# A minibinder against 7,8-dihydroneopterin aldolase

The target is 7,8-dihydroneopterin aldolase from Flavobacteriales.

Target sequence: MGKLHLQNIKIFAYHGCMQVEEMIGSFYEVNLIVKADLSKVSNTDNIKDTVNYVELNKIIHEQMAIVSKTIEHVGNRILNEIGKVLSDVKWAEISISKINPPVEGDMEKFTVILERAYKS

Starting binder sequence: GKEEQRKLERIVREMKGLRKQSMRILAASPIPSEKDFEELRVRHEEFLRLYREYKRRLARVRRENQ

Predicted starting complex, target first:
Amino acid sequence: MGKLHLQNIKIFAYHGCMQVEEMIGSFYEVNLIVKADLSKVSNTDNIKDTVNYVELNKIIHEQMAIVSKTIEHVGNRILNEIGKVLSDVKWAEISISKINPPVEGDMEKFTVILERAYKS
Amino acid sequence: GKEEQRKLERIVREMKGLRKQSMRILAASPIPSEKDFEELRVRHEEFLRLYREYKRRLARVRRENQ
């Protein structure tokens, strides 16, 4: 079992439940870790034996473009879609950070981390 | 007063226009280009500037009406 890590995917979106969030939008940073059996592609050098990170990136962008009240809900949709489309993925962890959230004080980011084990 | 109310309404229209432009960028491609991100950043910064001005003017109007 090996890991693939999609790092620091930059996205602009209008998620949030506060009116200011819906109007102004926010920058987001998304990180995804997936676990899959990489032993075959490591030995065969065959693209068909690997988990397609281009498709993972597409799922992330498509789901982040659907406006939601909570980033937890967006994270859940991403994990659901991964399970539907990429059956070789056995486990995933999504991290979604809202950059400079509109709170009092100086908070650099607010991060939600969700994980999912997939049944094969 | 009445002139200040009109200034508040103009600021709201400008903010709505910036938001509409940003939404067009996002709708045009599922994965925005580096240039698209720069345009989003510029419009986001302008939106924040107008929002801060709107809040300052609104607070002033409320104090004067008390």
């Amino acid at each position: 079992m090996g890991k693939l890590h999609l790092q620091n995917i930059k996205i602009f979106a209008y998620h949030g439940c506060m009116q200011v969030e819906e109007m102004i939008g926010s920058f987001y940073e998304v990180n995804l870790i997936v676990k899959a059996d990489l032993s075959k592609v490591s030995n065969t050098d065959n693209i068909k034996d690997t988990v397609n990170y281009v498709e993972l990136n597409k799922i992330i962008h498509e789901q982040m473009a659907i406006v939601s009240k909570t980033i937890e809900h967006v994270g859940n949709r991403i994990l659901n879609e991964i399970g539907k489309v990429l059956s070789d993925v056995k486990w995933a962890e999504i991290s979604i950070s809202k950059i400079n959230p509109p709170v009092e004080g100086d908070m650099e980011k607010f991060t939600v981390i969700l994980e999912r084990a997939y049944k094969s | 007063g009445k002139e200040e109310q009109r200034k508040l309404e103009r600021i709201v229209r400008e903010m709505k226009g910036l938001r509409k432009q940003s939404m067009r960028i996002l709708a045009a491609s599922p994965i925005p280009s580096e240039k698209d991100f720069e345009e989003l950043r510029v419009r986001h910064e302008e939106f924040l500037r107008l929002y801060r001005e709107y809040k300052r003017r609104l607070a002033r109007v409320r104090r004067e009406n008390q």

All structures here are computed, and so is every verdict on whether a change helps, harms or leaves binding alone; nothing was measured.

## The helical patches at target V20 and E62

The binder substitution Y51T is predicted to impair binding, and the starting design remains the incumbent. Y51, in the binder's second helix, lies against V20 and I24 on a target helix. Threonine only grazes I24 and no longer reaches V20. The likely cost is lost nonpolar contact, since a short, branched side chain cannot span the distance that the tyrosine ring covers.

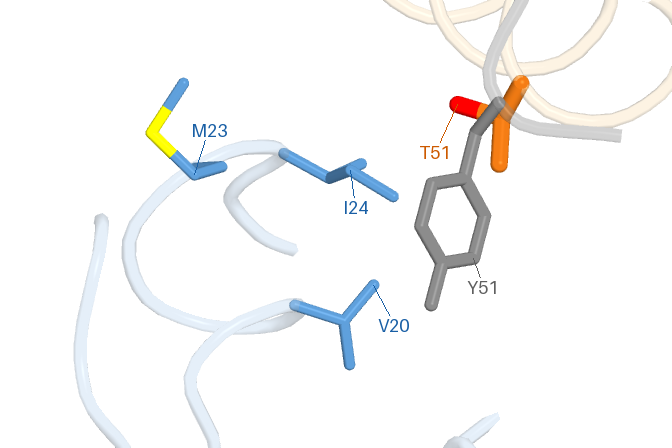
Y51T beside target V20, M23 and I24, with the old side chain in gray, the new one in orange and the target's residues in blue. Each close-up shows one of several predicted models, with close polar atoms joined by dashes; a bond that most other predictions lack is treated as absent in the text.

P30V ranks higher than the starting design and becomes the incumbent. Position 30 is in the loop between the binder's helices, where proline only brushes target H61. Valine instead rests against the neighboring E62. Although glutamate ends in a charge, its stem offers nonpolar surface, which may account for the gain. Removing the proline ring also frees the backbone, and that could help the loop settle.

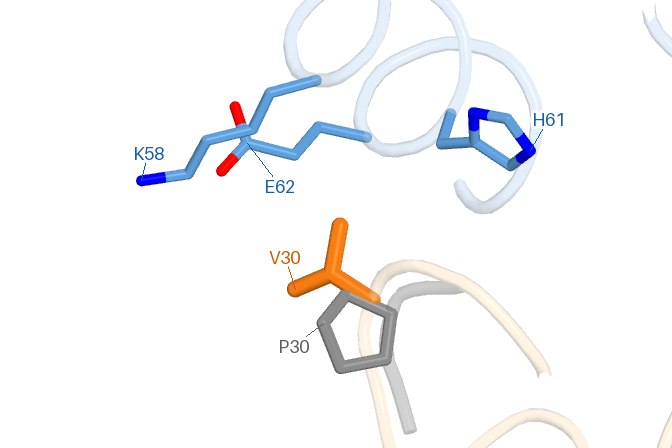
P30V with target K58, H61 and E62.

## The strand residues and the Y14 loop of the target

F37L is predicted to bind more tightly and is carried forward. In the binder's second helix, F37 lies against target K10, I11 and F27, whereas leucine keeps only the contact with K10. The contacts do not explain why less packing should be better. A smaller hydrophobic residue may be easier to accommodate against these strands, but that is conjecture.

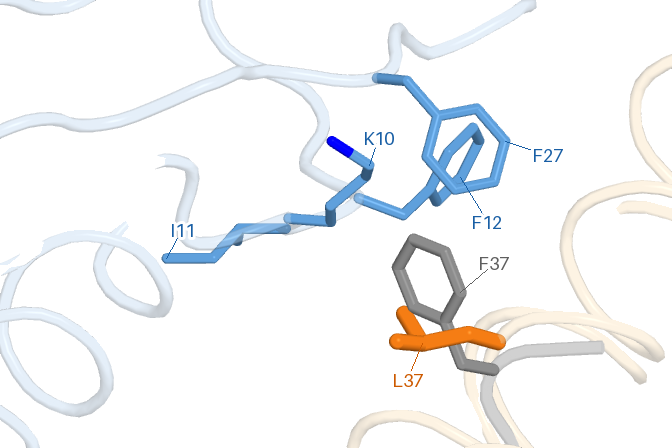
F37L with target K10, I11, F12 and F27.

R19F ranks far lower than the incumbent and is dropped. R19, in the binder's first helix, lies along target Y14 and M23 and hydrogen-bonds to the backbone of target E22 and M23. With phenylalanine, the complex has no reliable predicted arrangement, so there are no new contacts to read. Arginine combines a flexible, nonpolar stem with a tip that donates hydrogen bonds. A phenyl ring supplies nonpolar surface but no donor, which plausibly explains the loss.

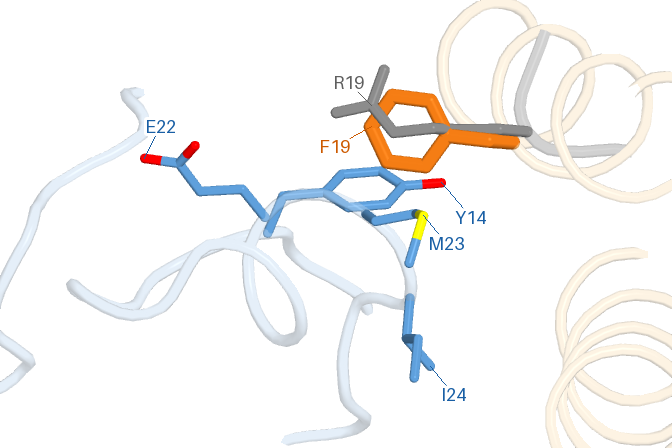
R19F, laid onto the earlier design's pose, with target Y14, E22, M23 and I24.

The paired substitution R41E/F47A is superior by the score, and both changes enter the incumbent. Both sit in the binder's second helix. Glutamate at 41 keeps the arginine's packing against target F27 and adds a salt bridge to target K10, a lysine that faced the like charge of R41 in the starting model. At 47, phenylalanine covers target M23 and I24, while alanine touches only I24.

The surrounding contacts shift too. Binder M15 and K16 now meet target M23, while R19 loses its hydrogen bond to that residue's backbone and Y51 leaves target I24. Charge complementarity is an attractive explanation, and removing the ring may let the first helix move closer, but neither substitution is tested alone and neither can take the credit.

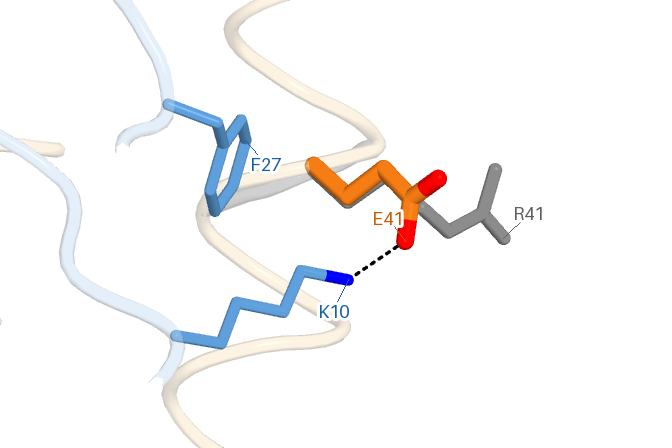
R41E with target K10 and F27.

M15F/L40N is predicted to bind far more weakly and is not kept. In the incumbent, binder M15 rests on target M23, and binder L40, in the second helix, rests on target F12. The variant cannot be placed on the target with confidence. Asparagine is a poor chemical partner for the face of F12, and a rigid ring at 15 may not fit where flexible methionine does. Either change, or both, could be responsible.

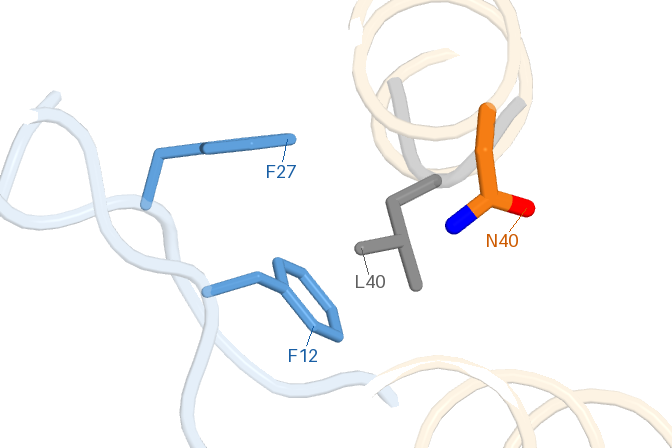
L40N, laid onto the earlier design's pose, with target F12 and F27.

R19Y/S22D, a pair in the binder's first helix, is far inferior by the score, so the incumbent stands. The substitutions remove the arginine that packs against target Y14 and M23 and bonds to the E22 backbone, along with a serine that lightly touches target F12 and Y14. No dependable binding mode emerges. Tyrosine may fail to reproduce the arginine's hydrogen bond, and aspartate would bring a negative charge close to aromatic rings, but this variant cannot separate those effects.

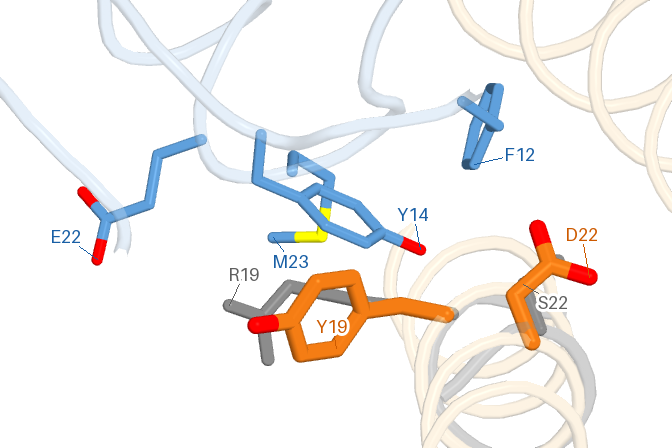
R19Y/S22D, laid onto the earlier design's pose, with target F12, Y14, E22 and M23.

R19Y alone also ranks far lower and is discarded. The model again finds no convincing placement, so losing the arginine to tyrosine is enough to produce the previous outcome, and the effect of S22D remains unknown. Tyrosine has a hydroxyl that can donate a hydrogen bond, yet it fares as poorly as phenylalanine. This suggests that the target's E22 backbone needs a donor on a flexible chain, perhaps a positively charged one.

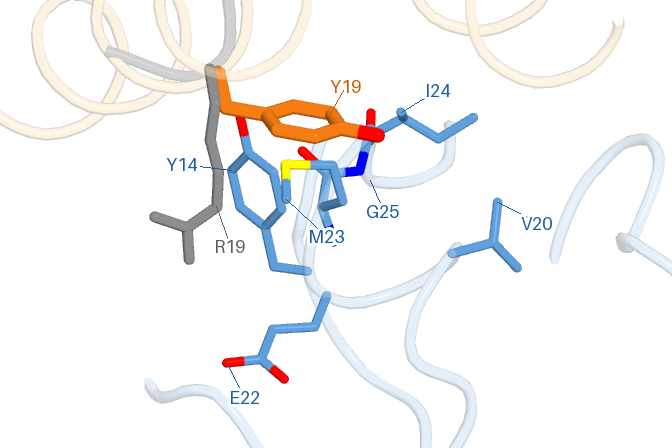
R19Y, laid onto the earlier design's pose, with target Y14, V20, E22, M23, I24 and G25.

L37P is predicted to impair binding severely and is rejected. In the current incumbent, binder L37 makes only glancing contact with target K10 and F27, so lost packing seems too small a reason for the prediction to become unreliable. The backbone is the more probable cause. Proline lacks an amide hydrogen and could distort the second helix, which also presents L40, E41 and H44 to the target.

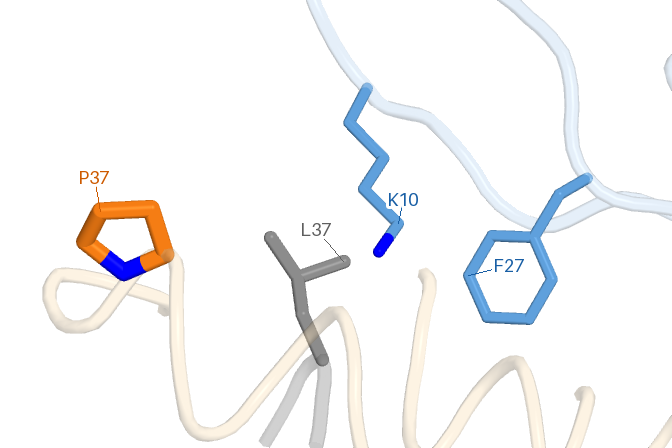
L37P, laid onto the earlier design's pose, with target K10 and F27.

## Around target E22, M23 and I24

A47G ranks about level with the incumbent, and alanine is retained. The methyl group of binder A47 sits against target I24, which glycine scarcely touches. Elsewhere, binder M15 and Y51 pick up contact with I24, while binder L26 loses target Y14. These shifts may offset one another. Position 47 appears to need little side chain, perhaps because its neighbors can cover I24.

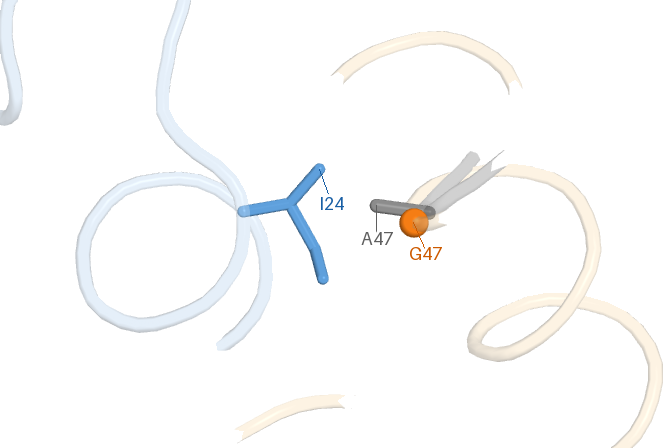
A47G with target I24.

R19K leaves predicted binding essentially unchanged, so the incumbent keeps its arginine. Lysine preserves the packing on target Y14 and the hydrogen bond to the target E22 backbone. It gives up the contact with target M23, and binder L26 slips off Y14, at no evident cost. Set beside the aromatic substitutions, this suggests that the important features are those lysine and arginine share: a long, flexible stem and a positively charged donor at its end.

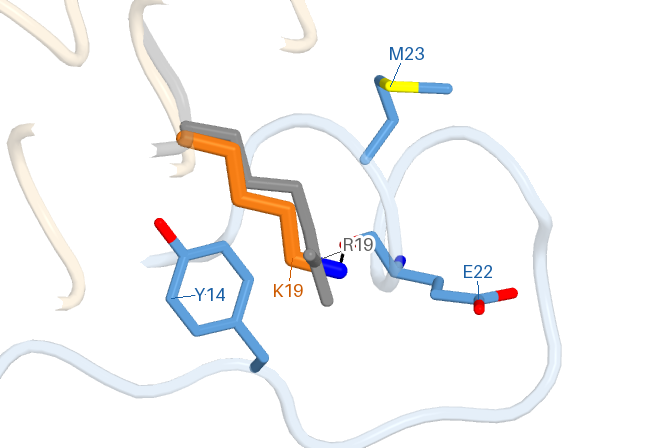
R19K with target Y14, E22 and M23.

With R19I/H44V the design is predicted to bind much more weakly, and neither substitution is adopted. Binder H44, in the second helix, nestles among target F12, I24 and F27 and in the incumbent hydrogen-bonds to the backbone of target G25. The variant thus removes the side chains that bond to the target's backbone from both helices, and its position on the target becomes uncertain. Neither isoleucine nor valine can replace those bonds. Because position 19 is already known to be sensitive, the result does not establish how much H44 matters.

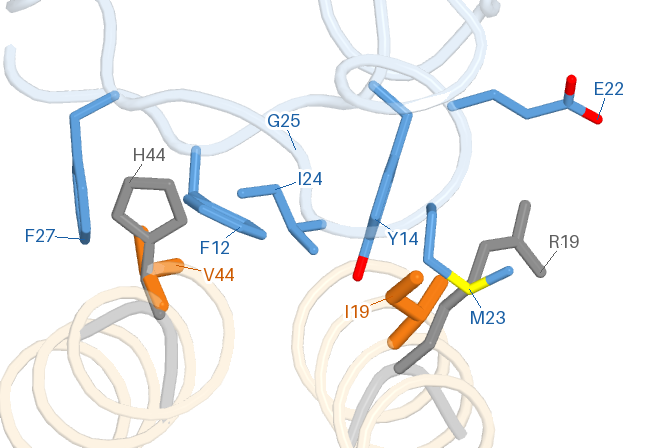
R19I/H44V, laid onto the earlier design's pose, with target F12, Y14, E22, M23, I24, G25 and F27.

A47H/L48M is inferior by the score and is set aside. Histidine at binder position 47 reaches target M23 as well as I24, methionine at 48 keeps the leucine's contact with I24, and binder M15 and Y51 also gain contact with I24. The extra contacts do not account for a lower rank. A polar ring may be costly to bury on this hydrophobic patch, or methionine may pay for its greater flexibility, but the pair does not distinguish these possibilities.

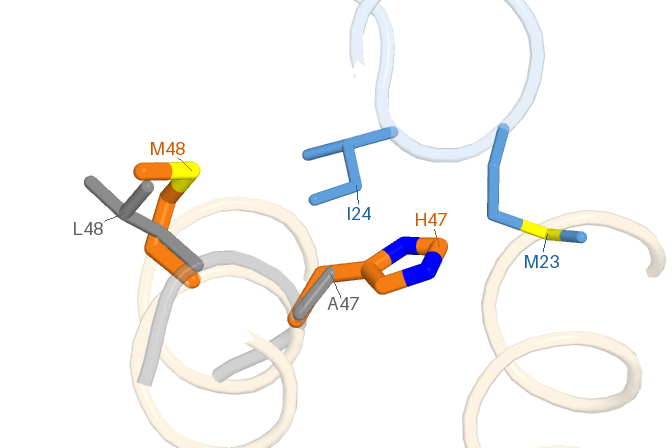
A47H/L48M with target M23 and I24.

E41D/A47F falls far below the incumbent in rank and goes no further. It alters both the glutamate that pairs with target K10 and packs on F27, and the alanine against target I24. No trustworthy complex is predicted. Aspartate keeps the charge but is a methylene shorter, so it may not reach the lysine. Phenylalanine at 47 was compatible with a defined interface in earlier designs, which casts some suspicion on D41. However, those designs had R41, and the ring may also conflict with the incumbent's rearranged packing.

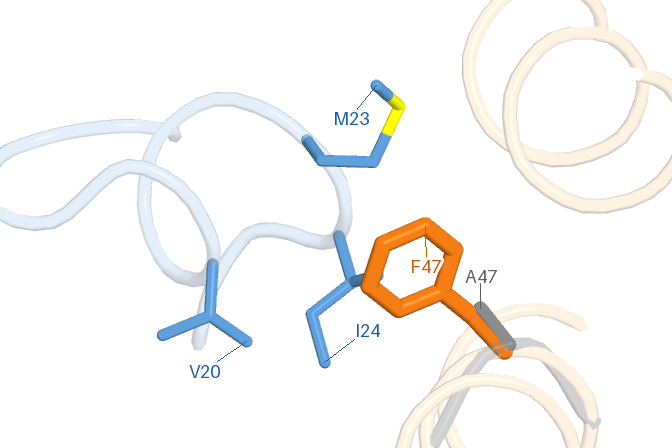
A47F, laid onto the earlier design's pose, with target V20, M23 and I24.

R19T/L37P is predicted to weaken binding greatly, leaving the incumbent in place. Binder R19's contacts with target Y14, E22 and M23 are at stake, as is L37's light touch on target K10 and F27, and the model cannot settle on a credible arrangement. Threonine is probably too short to bond as arginine does. L37P causes a comparable loss alone, however, so this variant says little about threonine itself.

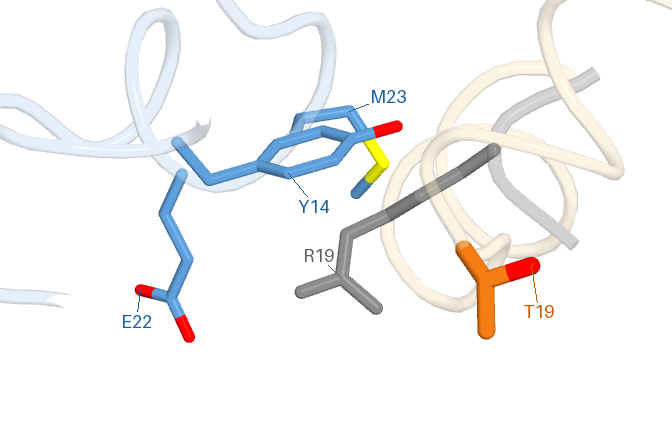
R19T, laid onto the earlier design's pose, with target Y14, E22 and M23.

## The edges at target K10 and H61

L37I is neither superior nor inferior by the score, and leucine stays. Isoleucine at this binder position packs against target K10, where leucine only skims K10 and F27. The closer contact brings no clear gain. The site seems to accept either branching pattern in a medium-sized aliphatic residue, consistent with a modest role at the interface.

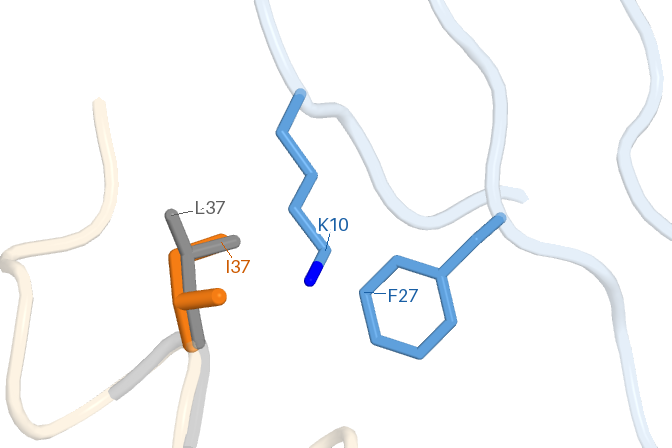
L37I with target K10 and F27.

V30L is predicted to bind about as tightly as the incumbent, which retains valine. In the incumbent's model, V30 in the binder's loop only just reaches target H61 and E62, while the longer leucine lies against both. Since the added packing makes little difference, the earlier benefit of P30V may owe as much to removing proline as to any particular contact.

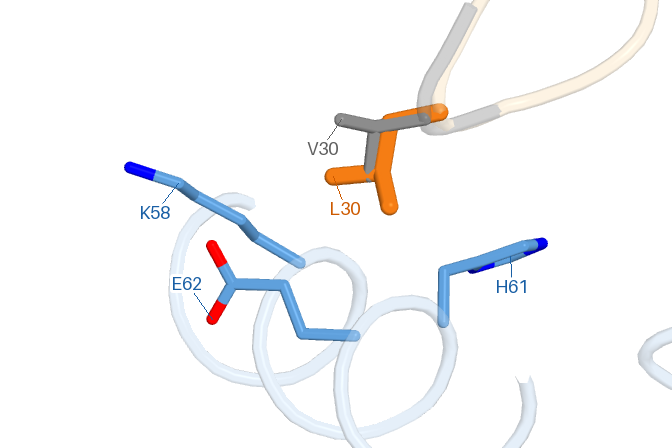
V30L with target K58, H61 and E62.

## What this target wants from a binder

The best design carries P30V/F37L/R41E/F47A. It ranks far higher than the starting design, and its interface is predicted with confidence.

Final binder sequence: GKEEQRKLERIVREMKGLRKQSMRILAASVIPSEKDLEELEVRHEEALRLYREYKRRLARVRRENQ

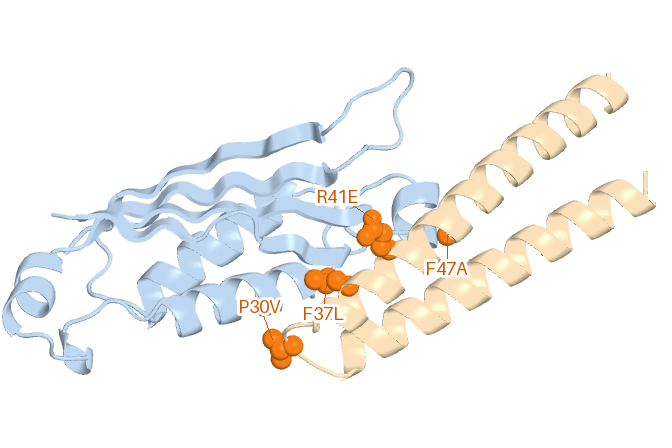
The whole final complex, with the target in pale blue, the binder in pale orange and the side chains that differ from the start as orange spheres.

The predictions favor a long, positively charged hydrogen-bond donor at binder position 19, packed against target Y14 and bonded to the E22 backbone. Arginine and lysine both serve, while phenylalanine and tyrosine are strongly disfavored. Around this anchor, binder M23 and L26 cover target Y14, and binder M15 and K16 cover target M23.

On the second helix, the favored design places L40 against target F12, E41 against target K10 and F27, and H44 among target F12, I24 and F27 with a hydrogen bond to the G25 backbone. These residues are sensible to keep, though each was changed only alongside another substitution. At target V20 and I24, the predictions favor a small residue at binder position 47, leucine at 48 and the reach of tyrosine at 51. The edges are more permissive, accepting leucine or isoleucine at 37 and valine or leucine at 30, next to binder I31 on target H61.

The changes to avoid, by these predictions, are an aromatic ring at 19, proline at 37 and shortening Y51 to threonine. Polar replacement of L40, shortening of E41 and bulk at 47 warrant caution on less direct evidence. Added contact alone is a poor guide here, since the modelled interface seems to depend more on well-placed hydrogen bonds, matched charge and side chains that fit the available space.